# Mutating a nanobody against an actinomycete cupin domain protein

The target, a cupin domain-containing protein from Actinomycetes: MPEDNKDGVVMDRCVNAHEVELNPLPLLEHDILAGRPMAAAKILGECGGTEVGVWTLTTGAVRDVEADEVFVVLAGDATVRFQTGESIELAPGAVVRLHEGERTEWEVRSALRKVYVAVG

The starting nanobody: EVQLVESGGGLVQPGGSLRLSCAASGRSISDLRTAWFRQAPGQEREFVAGIRPVSGSTLYADSVRGRFTNSRDNSKNTLYLQMNSLRAEDTAVYYCAASFLGRPGSIRSSIGYDYWGQGTLVTVSS

Folding the sequences together gives this model.
């Protein structure tokens, strides 16, 4: 009878997030606002009910609806805009908090790569 | 294209059991984040159960914990929802939902899922 598995820490002890090979992550056509962006991602593991992974998005613009997460930008140059009118410029080293349900638009000028920790 | 088809709904008495199935095609369910939702007449769609992709652990809505069991069979590319001790308030159309792994999103939120089945009706009535 599976309810919760015992603590679901399932990840390698150490991974270089710059180098991990990512799998294509299909984008829905109606979410693409400009260009031909391509997404890719890899789930690295889970820790205490969170999902840890790496995510990339190439040059272009997309809309999205966000998870409850924190991410750190490893590479790239982008702007994320919130439906509230707020925007954040993304560059390596940026640490950003997103709240579940936030509607966003991402404008990527140089391929963006981030590590995320998302509450499931 | 991912497609999901639910089956197994029907009329059942309070205290009874049903097992719902969700057959997936177009992609292996091992590549998907999956969940069950339900919608009662006049209500918003609500989360029932979901499976974390890496650990395989399941999450349940409080209203169904201990009574429902969510599982999947990768060899049959099928999700299952075993519903025991059914109550009148479990009456709803039940949907399975999926999105690709690596799309960050709350397992509990319907807005995090890109693909939905057509639903299967469960009626719990004397």
């Amino acid at each position: 009878m599976p309810e919760d598995n015992k603590d679901g820490v399932v990840m390698d002890r150490c991974v270089n997030a710059h180098e991990v090979e990512l799998n294509p992550l299909p984008l829905l056509e109606h979410d693409i606002l400009a260009g031909r962006p391509m997404a890719a991602a890899k789930i690295l593991g889970e820790c205490g009910g969170t999902e840890v992974g790496v995510w990339t998005l190439t040059t272009g613009a997309v809309r999205d609806v966000e998870a409850d997460e924190v991410f750190v930008v490893l590479a790239g140059d982008a702007t994320v805009r919130f439906q509230t009118g707020e925007s954040i410029e993304l560059a390596p080293g940026a640490v950003v908090r997103l709240h579940e349900g936030e509607r966003t638009e991402w404008e990527v000028r140089s391929a963006l790569r981030k590590v995320y920790v998302a509450v499931g | 294209e991912v497609q999901l088809v639910e089956s197994g709904g029907g009329l059942v008495q309070p205290g009874g059991s049903l097992r719902l199935s969700c057959a997936a095609s177009g992609r292996s369910i091992s590549d998907l984040r999956t969940a069950w939702f339900r919608q009662a007449p006049g209500q918003e769609r609500e989360f029932v159960a979901g499976i974390r992709p890496v650990s395989g652990s399941t999450l349940y809505a409080d209203s169904v914990r201990g009574r429902f069991t969510n599982s999947r069979d990768n060899s049959k590319n099928t999700l299952y929802l075993q519903m025991n001790s059914l109550r009148a308030e479990d009456t709803a159309v039940y949907y399975c939902a999926a999105s690709f792994l690596g799309r960050p999103g709350s397992i509990r939120s319907s807005i995090g899922y890109d693909y939905w089945g057509q639903g299967t009706l469960v009626t719990v009535s004397s």

The site combined the target's hydrophobic residues, including Leu25, Ile43 and Tyr116, with its acidic Glu46, Glu51, Asp64 and Glu100. All three nanobody binding loops (CDRs) touched it. Numbering runs sequentially along each chain, without an antibody scheme.

Each mutant was compared with the template, the best nanobody so far. All structures and outcomes came from computation, and none was measured in an experiment.

## Arg52 to Ile, Arg103 to Ile, Ser106 to Gly

In CDR2, Arg52 rested against target Glu46. In CDR3, Arg103 touched target Leu25 and formed a salt bridge with Asp64, while Ser106 only grazed the surface.

The calculation strongly disfavored this mutant and gave no reliable pose. Removing two positive charges beside acidic partners may explain the loss.

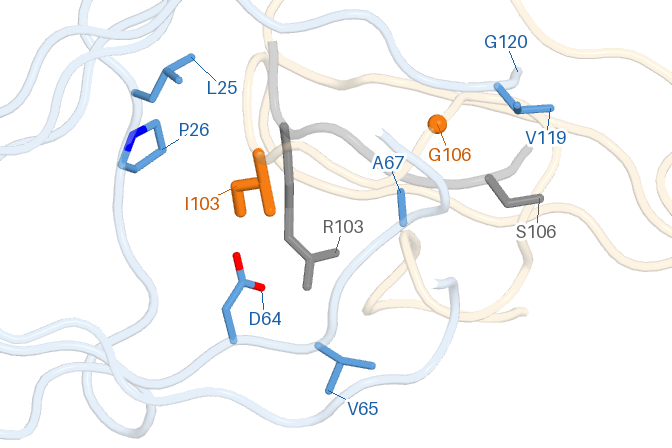
Arg103 to Ile and Ser106 to Gly, with old side chains gray, new ones orange, and target residues, including Leu25, Asp64 and Val119, blue. Dashes in these pictures mark polar contacts in a single prediction; the text goes by what most predictions agree on, which may be fewer bonds.

## Ser57 to Asn, Phe100 to His

Ser57 in CDR2 had no steady partner, and Phe100 in CDR3 lay against target Pro26.

Predicted binding was far worse, and the complex became uncertain. The more polar histidine may have suited the proline ring less well.

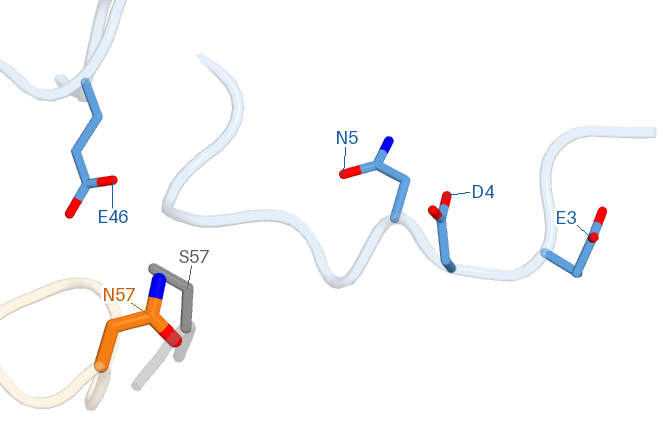
Ser57 to Asn, with target Asp4, Asn5 and Glu46.

## Ser57 to Arg, Leu101 to Tyr

Larger side chains replaced the unengaged Ser57 and CDR3's Leu101, which brushed target Leu25 and Ile43.

This mutant was predicted to bind worse. With no dependable pose, the contacts offered no explanation.

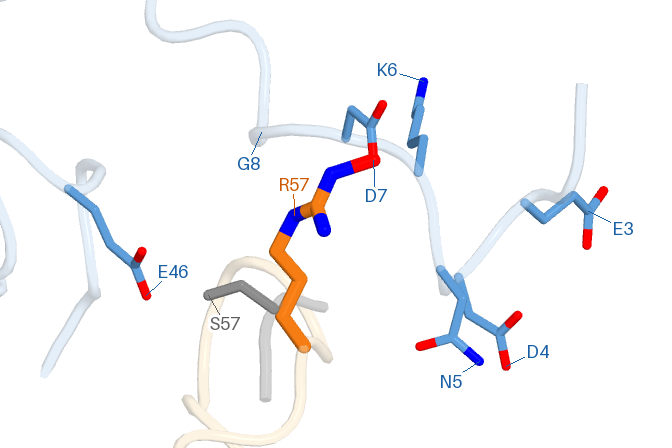
Ser57 to Arg, with target Glu3, Asp4, Asp7 and Glu46.

## Leu101 to Pro, Gly105 to Arg, Ile107 to Tyr

These CDR3 residues touched the target lightly: Leu101 at Leu25 and Ile43, Gly105 at Ala67, and Ile107 at Gly120.

The calculation was essentially indifferent, so the template stayed. In a shifted pose, Arg105 formed salt bridges with target Asp31 and Asp64, and Tyr107 met target Gly120. Lost contacts with target Glu51, Ile43 and Glu46 probably offset the gains.

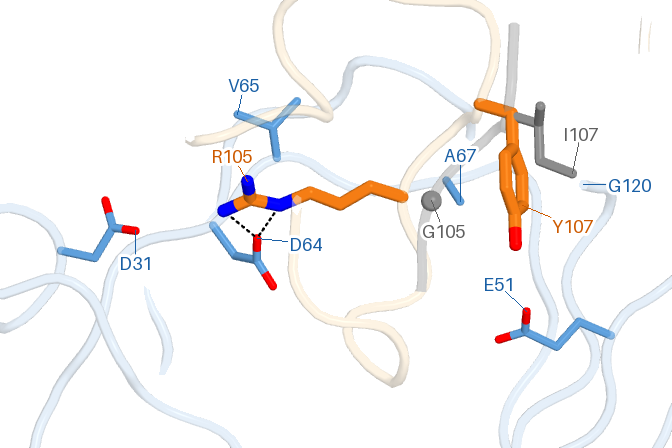
Gly105 to Arg and Ile107 to Tyr, with target Asp31, Asp64 and Gly120.

## Thr58 to Asn, Gly102 to Ile, Pro104 to Ile

Thr58 in CDR2 made no lasting contact. In CDR3, Gly102 skimmed target Leu25, Ala41, Ile43, Trp55 and Tyr116, and Pro104 leaned on that tyrosine.

The combination was heavily disfavored and could not be placed reliably. Crowding at position 102 was one possible cause, though no mutation was isolated.

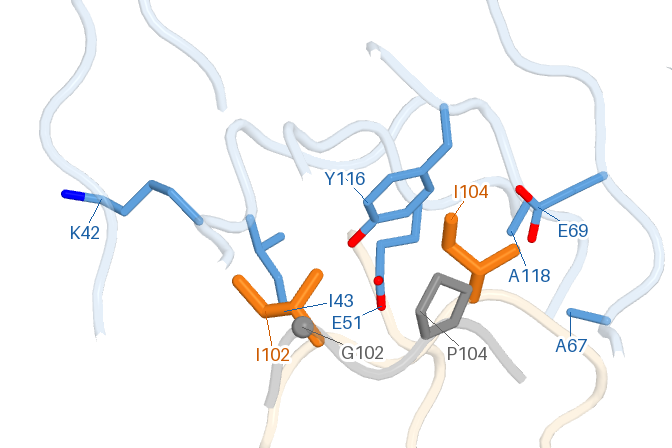
Pro104 to Ile and Gly102 to Ile, overlaid on the template's pose, with target Ile43 and Tyr116.

## Val54 to Lys, Asp114 to Asn

Val54 in CDR2 lay against target Ile43 and Glu46, with a backbone hydrogen bond to the latter. Asp114 in CDR3 touched target Leu28.

Modelled binding weakened, and no clear pose emerged. Losing valine's compact hydrophobic contact may have contributed.

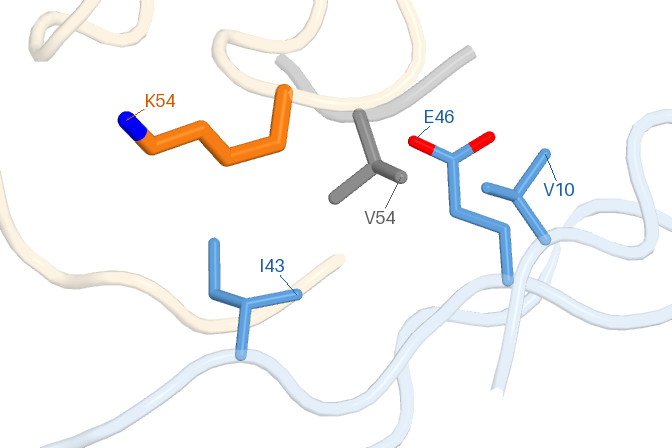
Val54 to Lys, overlaid on the template's pose, with target Val10, Ile43 and Glu46.

## Ser55 to Ala, Leu59 to Ala

Alanines replaced two CDR2 residues: Ser55, which had a backbone hydrogen bond to target Glu46, and Leu59, which had no regular partner.

The mutant was predicted to bind far worse, with its placement unresolved. Alanine keeps the backbone atoms, so an altered loop shape might be responsible.

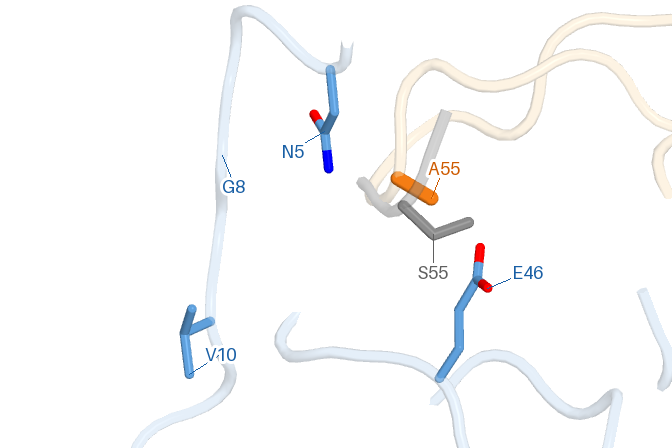
Ser55 to Ala, with target Gly8, Val10 and Glu46.

## Arg33 to Lys, Gly102 to Ile

Arg33 in CDR1 formed a salt bridge with target Glu51, and Gly102 sat close to the target's hydrophobic patch.

The calculation disfavored the pair and left the pose in doubt. Since lysine keeps the charge, added bulk at position 102 seemed the likelier cause.

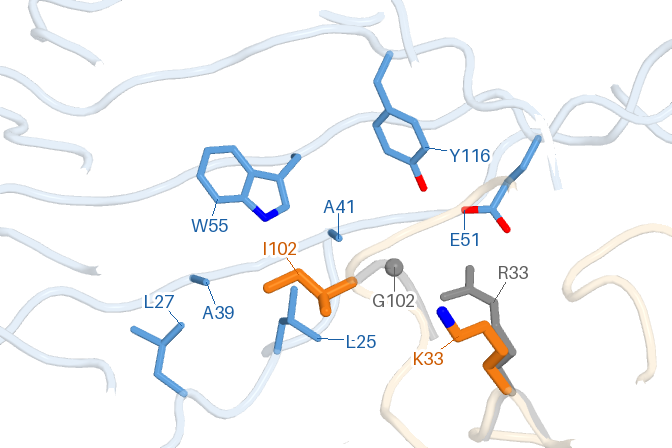
Gly102 to Ile and Arg33 to Lys, overlaid on the template's pose, with target Leu25, Glu51 and Trp55.

## Leu101 to Tyr, Pro104 to Asp

Leu101 had glancing contact with target Leu25 and Ile43, while Pro104 rested on target Tyr116.

Predicted binding fell sharply, with no trustworthy pose. Aspartate may be costly beside an aromatic surface and the target's acidic Glu69, although Tyr101 had also appeared in a disfavored mutant.

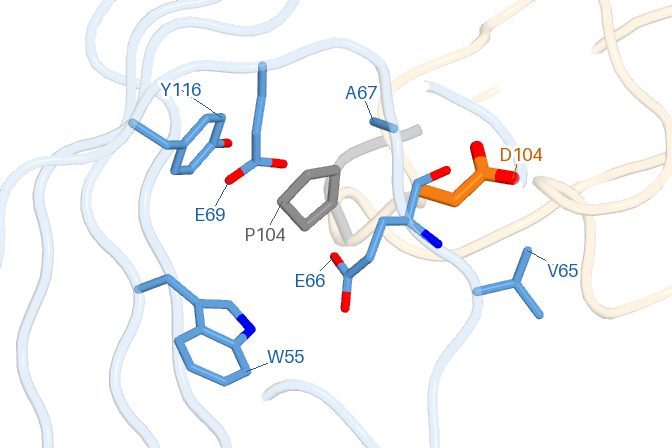
Pro104 to Asp, overlaid on the template's pose, with target Trp55, Glu69 and Tyr116.

## Pro53 to Ala, Val54 to Ile, Leu101 to Gly

All three original residues touched target Ile43, Pro53 and Val54 firmly from CDR2 and Leu101 faintly.

This set was strongly disfavored and yielded no convincing complex. Removing a proline and adding a glycine may have loosened both loops.

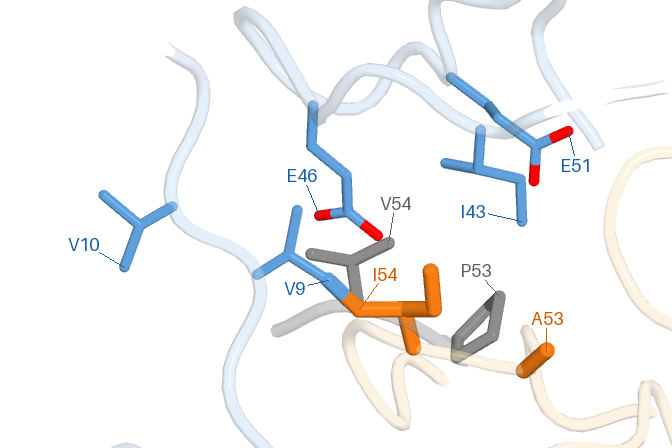
Val54 to Ile and Pro53 to Ala, with target Ile43 and Glu46.

## Gly56 to Leu, Gly112 to Phe

Hydrophobic residues replaced Gly56 in CDR2 and Gly112 in CDR3, neither of which had a steady target contact.

The mutant was predicted to bind far better and became the template. Phe112 spread across target Val65, Glu66, Ala67 and Glu100, while Leu56 found no partner. The ring's new packing probably drove the gain, outweighing the loss of Arg33's salt bridge with target Glu51.

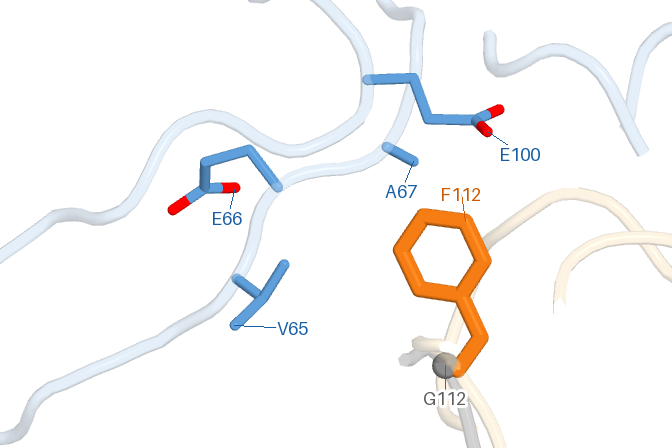
Gly112 to Phe, with target Val65, Glu66, Ala67 and Glu100.

## Ser106 to Asn, Ile107 to Gln

In this template, Ser106 grazed target Glu100, Val119 and Gly120. Ile107 lay against that glycine, their backbones hydrogen bonded.

The calculation favored the pair, and both were carried forward. Asn106 hydrogen bonded to target Glu100, Gln107 still touched target Gly120, and the nanobody's Arg33 salt bridge returned, though some other contacts lapsed. Asparagine's longer reach toward the carboxylate plausibly helped.

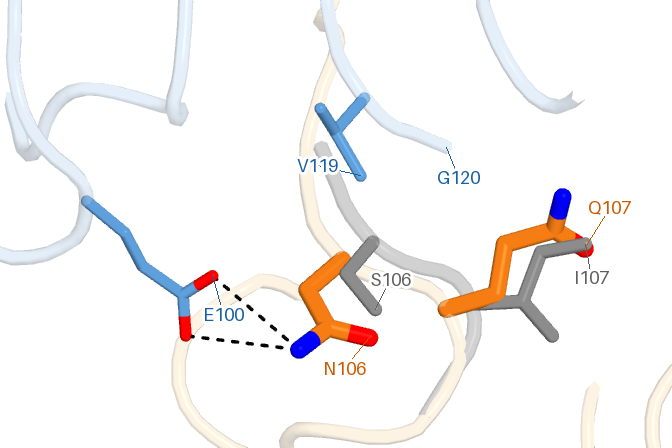
Ser106 to Asn and Ile107 to Gln, with target Glu100, Val119 and Gly120.

## Val54 to Ser, Ser55 to Asn, Phe100 to Met

Val54 now touched target Met11, Ile43 and Glu46, Ser55 hydrogen bonded to that glutamate, and Phe100 covered target Leu25 and Pro26.

Binding was predicted to worsen. Met100 kept both partners, Ser54 hydrogen bonded to target Val9 and Glu46, and Asn55 to target Gly8. However, target Ile43 lost its packing against nanobody positions 53, 54 and 101, which the polar contacts apparently did not repay.

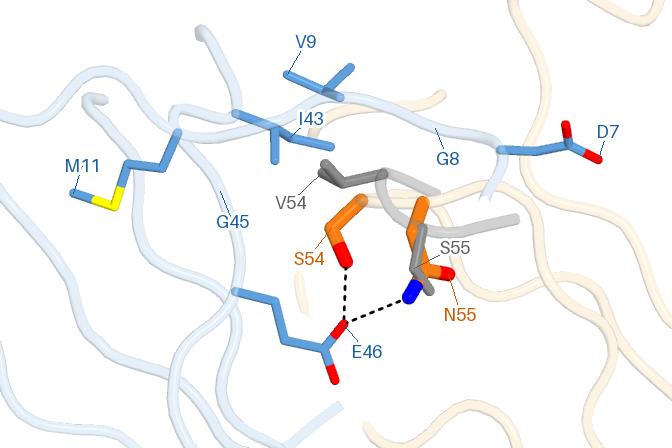
Val54 to Ser and Ser55 to Asn, with target Gly8, Val9, Ile43 and Glu46.

## Arg33 to Lys, Ser57 to Thr, Pro104 to Ile

Arg33 paired with target Glu51, Ser57 remained free, and Pro104 contacted target Tyr116 and Ala118.

Favored by the calculation, this mutant became the template. Lys33 kept the salt bridge, Thr57 stayed free, and Ile104 pressed against target Trp55 and Tyr116, although Arg103 lost its bridge to target Asp64. Better packing on the aromatic rings was the likely benefit. Lys33 and Ile104 had each been disfavored alongside Ile102, which cast further suspicion on that substitution.

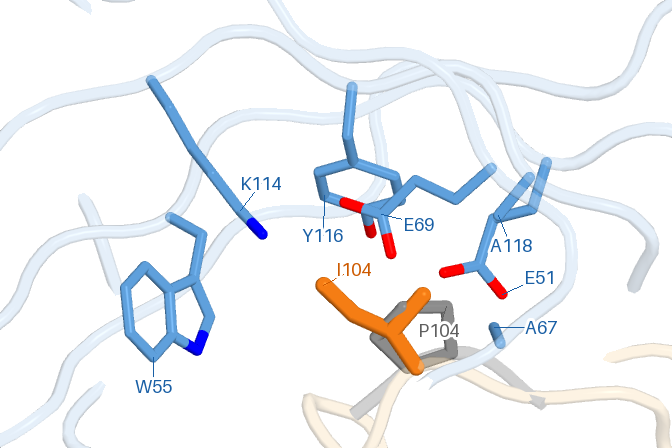
Pro104 to Ile, with target Trp55, Tyr116 and Ala118.

## Ser55 to Lys, Gly102 to Tyr

Ser55 held its backbone hydrogen bond to target Glu46, and Gly102 lightly touched target Leu25, Ala41 and Trp55.

Computed binding was much poorer. Tyr102 hydrogen bonded to target Asn23 and contacted Leu25, Ala41, Lys42 and Ile43, but Lys55 lost the bond to target Glu46. Nanobody Arg52 and Val54 also lost contacts, suggesting that one or both larger residues displaced CDR2.

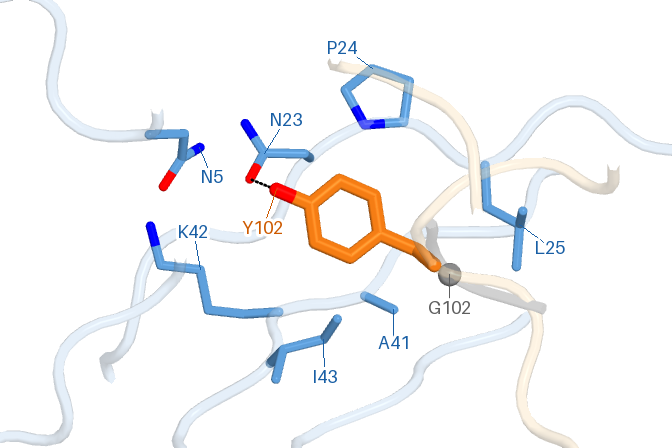
Gly102 to Tyr, with target Asn23, Leu25, Ala41 and Ile43.

## Ser55 to Asp, Ile104 to Val, Asp114 to Gly

Ser55 bonded to target Glu46, Ile104 lay on target Trp55 and Tyr116, and Asp114 met target Leu28.

The calculation disfavored these mutations by a wide margin. Asp55 brought a negative charge close to target Glu46, Val104 no longer reached target Trp55, and Gly114 scarcely met target Leu28. Repulsion and thinner packing probably combined.

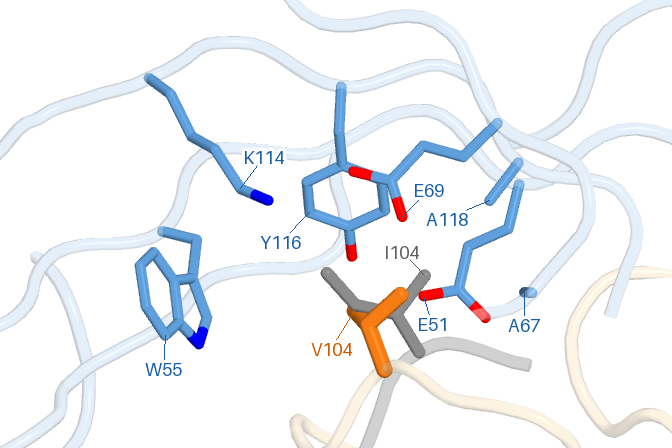
Ile104 to Val, with target Trp55 and Tyr116.

## The final design and what the target wants

The best design combined Arg33 to Lys, Gly56 to Leu, Ser57 to Thr, Pro104 to Ile, Ser106 to Asn, Ile107 to Gln and Gly112 to Phe. It was predicted to bind far better than the start, with a confidently modelled interface.

Its sequence: EVQLVESGGGLVQPGGSLRLSCAASGRSISDLKTAWFRQAPGQEREFVAGIRPVSLTTLYADSVRGRFTNSRDNSKNTLYLQMNSLRAEDTAVYYCAASFLGRIGNQRSSIFYDYWGQGTLVTVSS

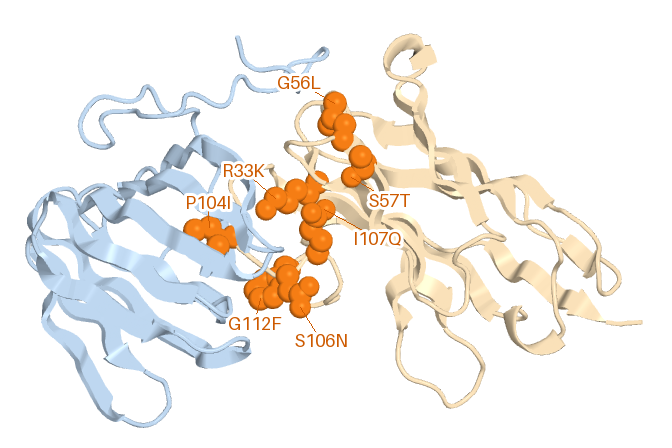
The final complex, with the target pale blue, the nanobody pale orange and the mutated side chains as orange spheres.

The predictions favored hydrophobic packing from CDR3: an aromatic ring at 112 over target Glu66, Ala67 and Glu100, isoleucine at 104 against target Trp55 and Tyr116, and Phe100 on target Leu25 and Pro26. In CDR2, they favored keeping Pro53 and Val54 on target Ile43. The target's acids were best matched by positive or hydrogen-bonding nanobody residues: Lys33 for Glu51, Arg52 and Ser55 for Glu46, and Asn106 and Ser109 for Glu100.

The calculations argued against bulk at nanobody position 102, acids at 55 or 104, and stripping the arginines at 52 and 103 together. Every mutant that replaced Val54 or Ser55 was also disfavored. Because mutations always came in groups, these preferences remain inferences, but added contacts tended to pay off only when CDR2 kept its hold on target Ile43 and Glu46.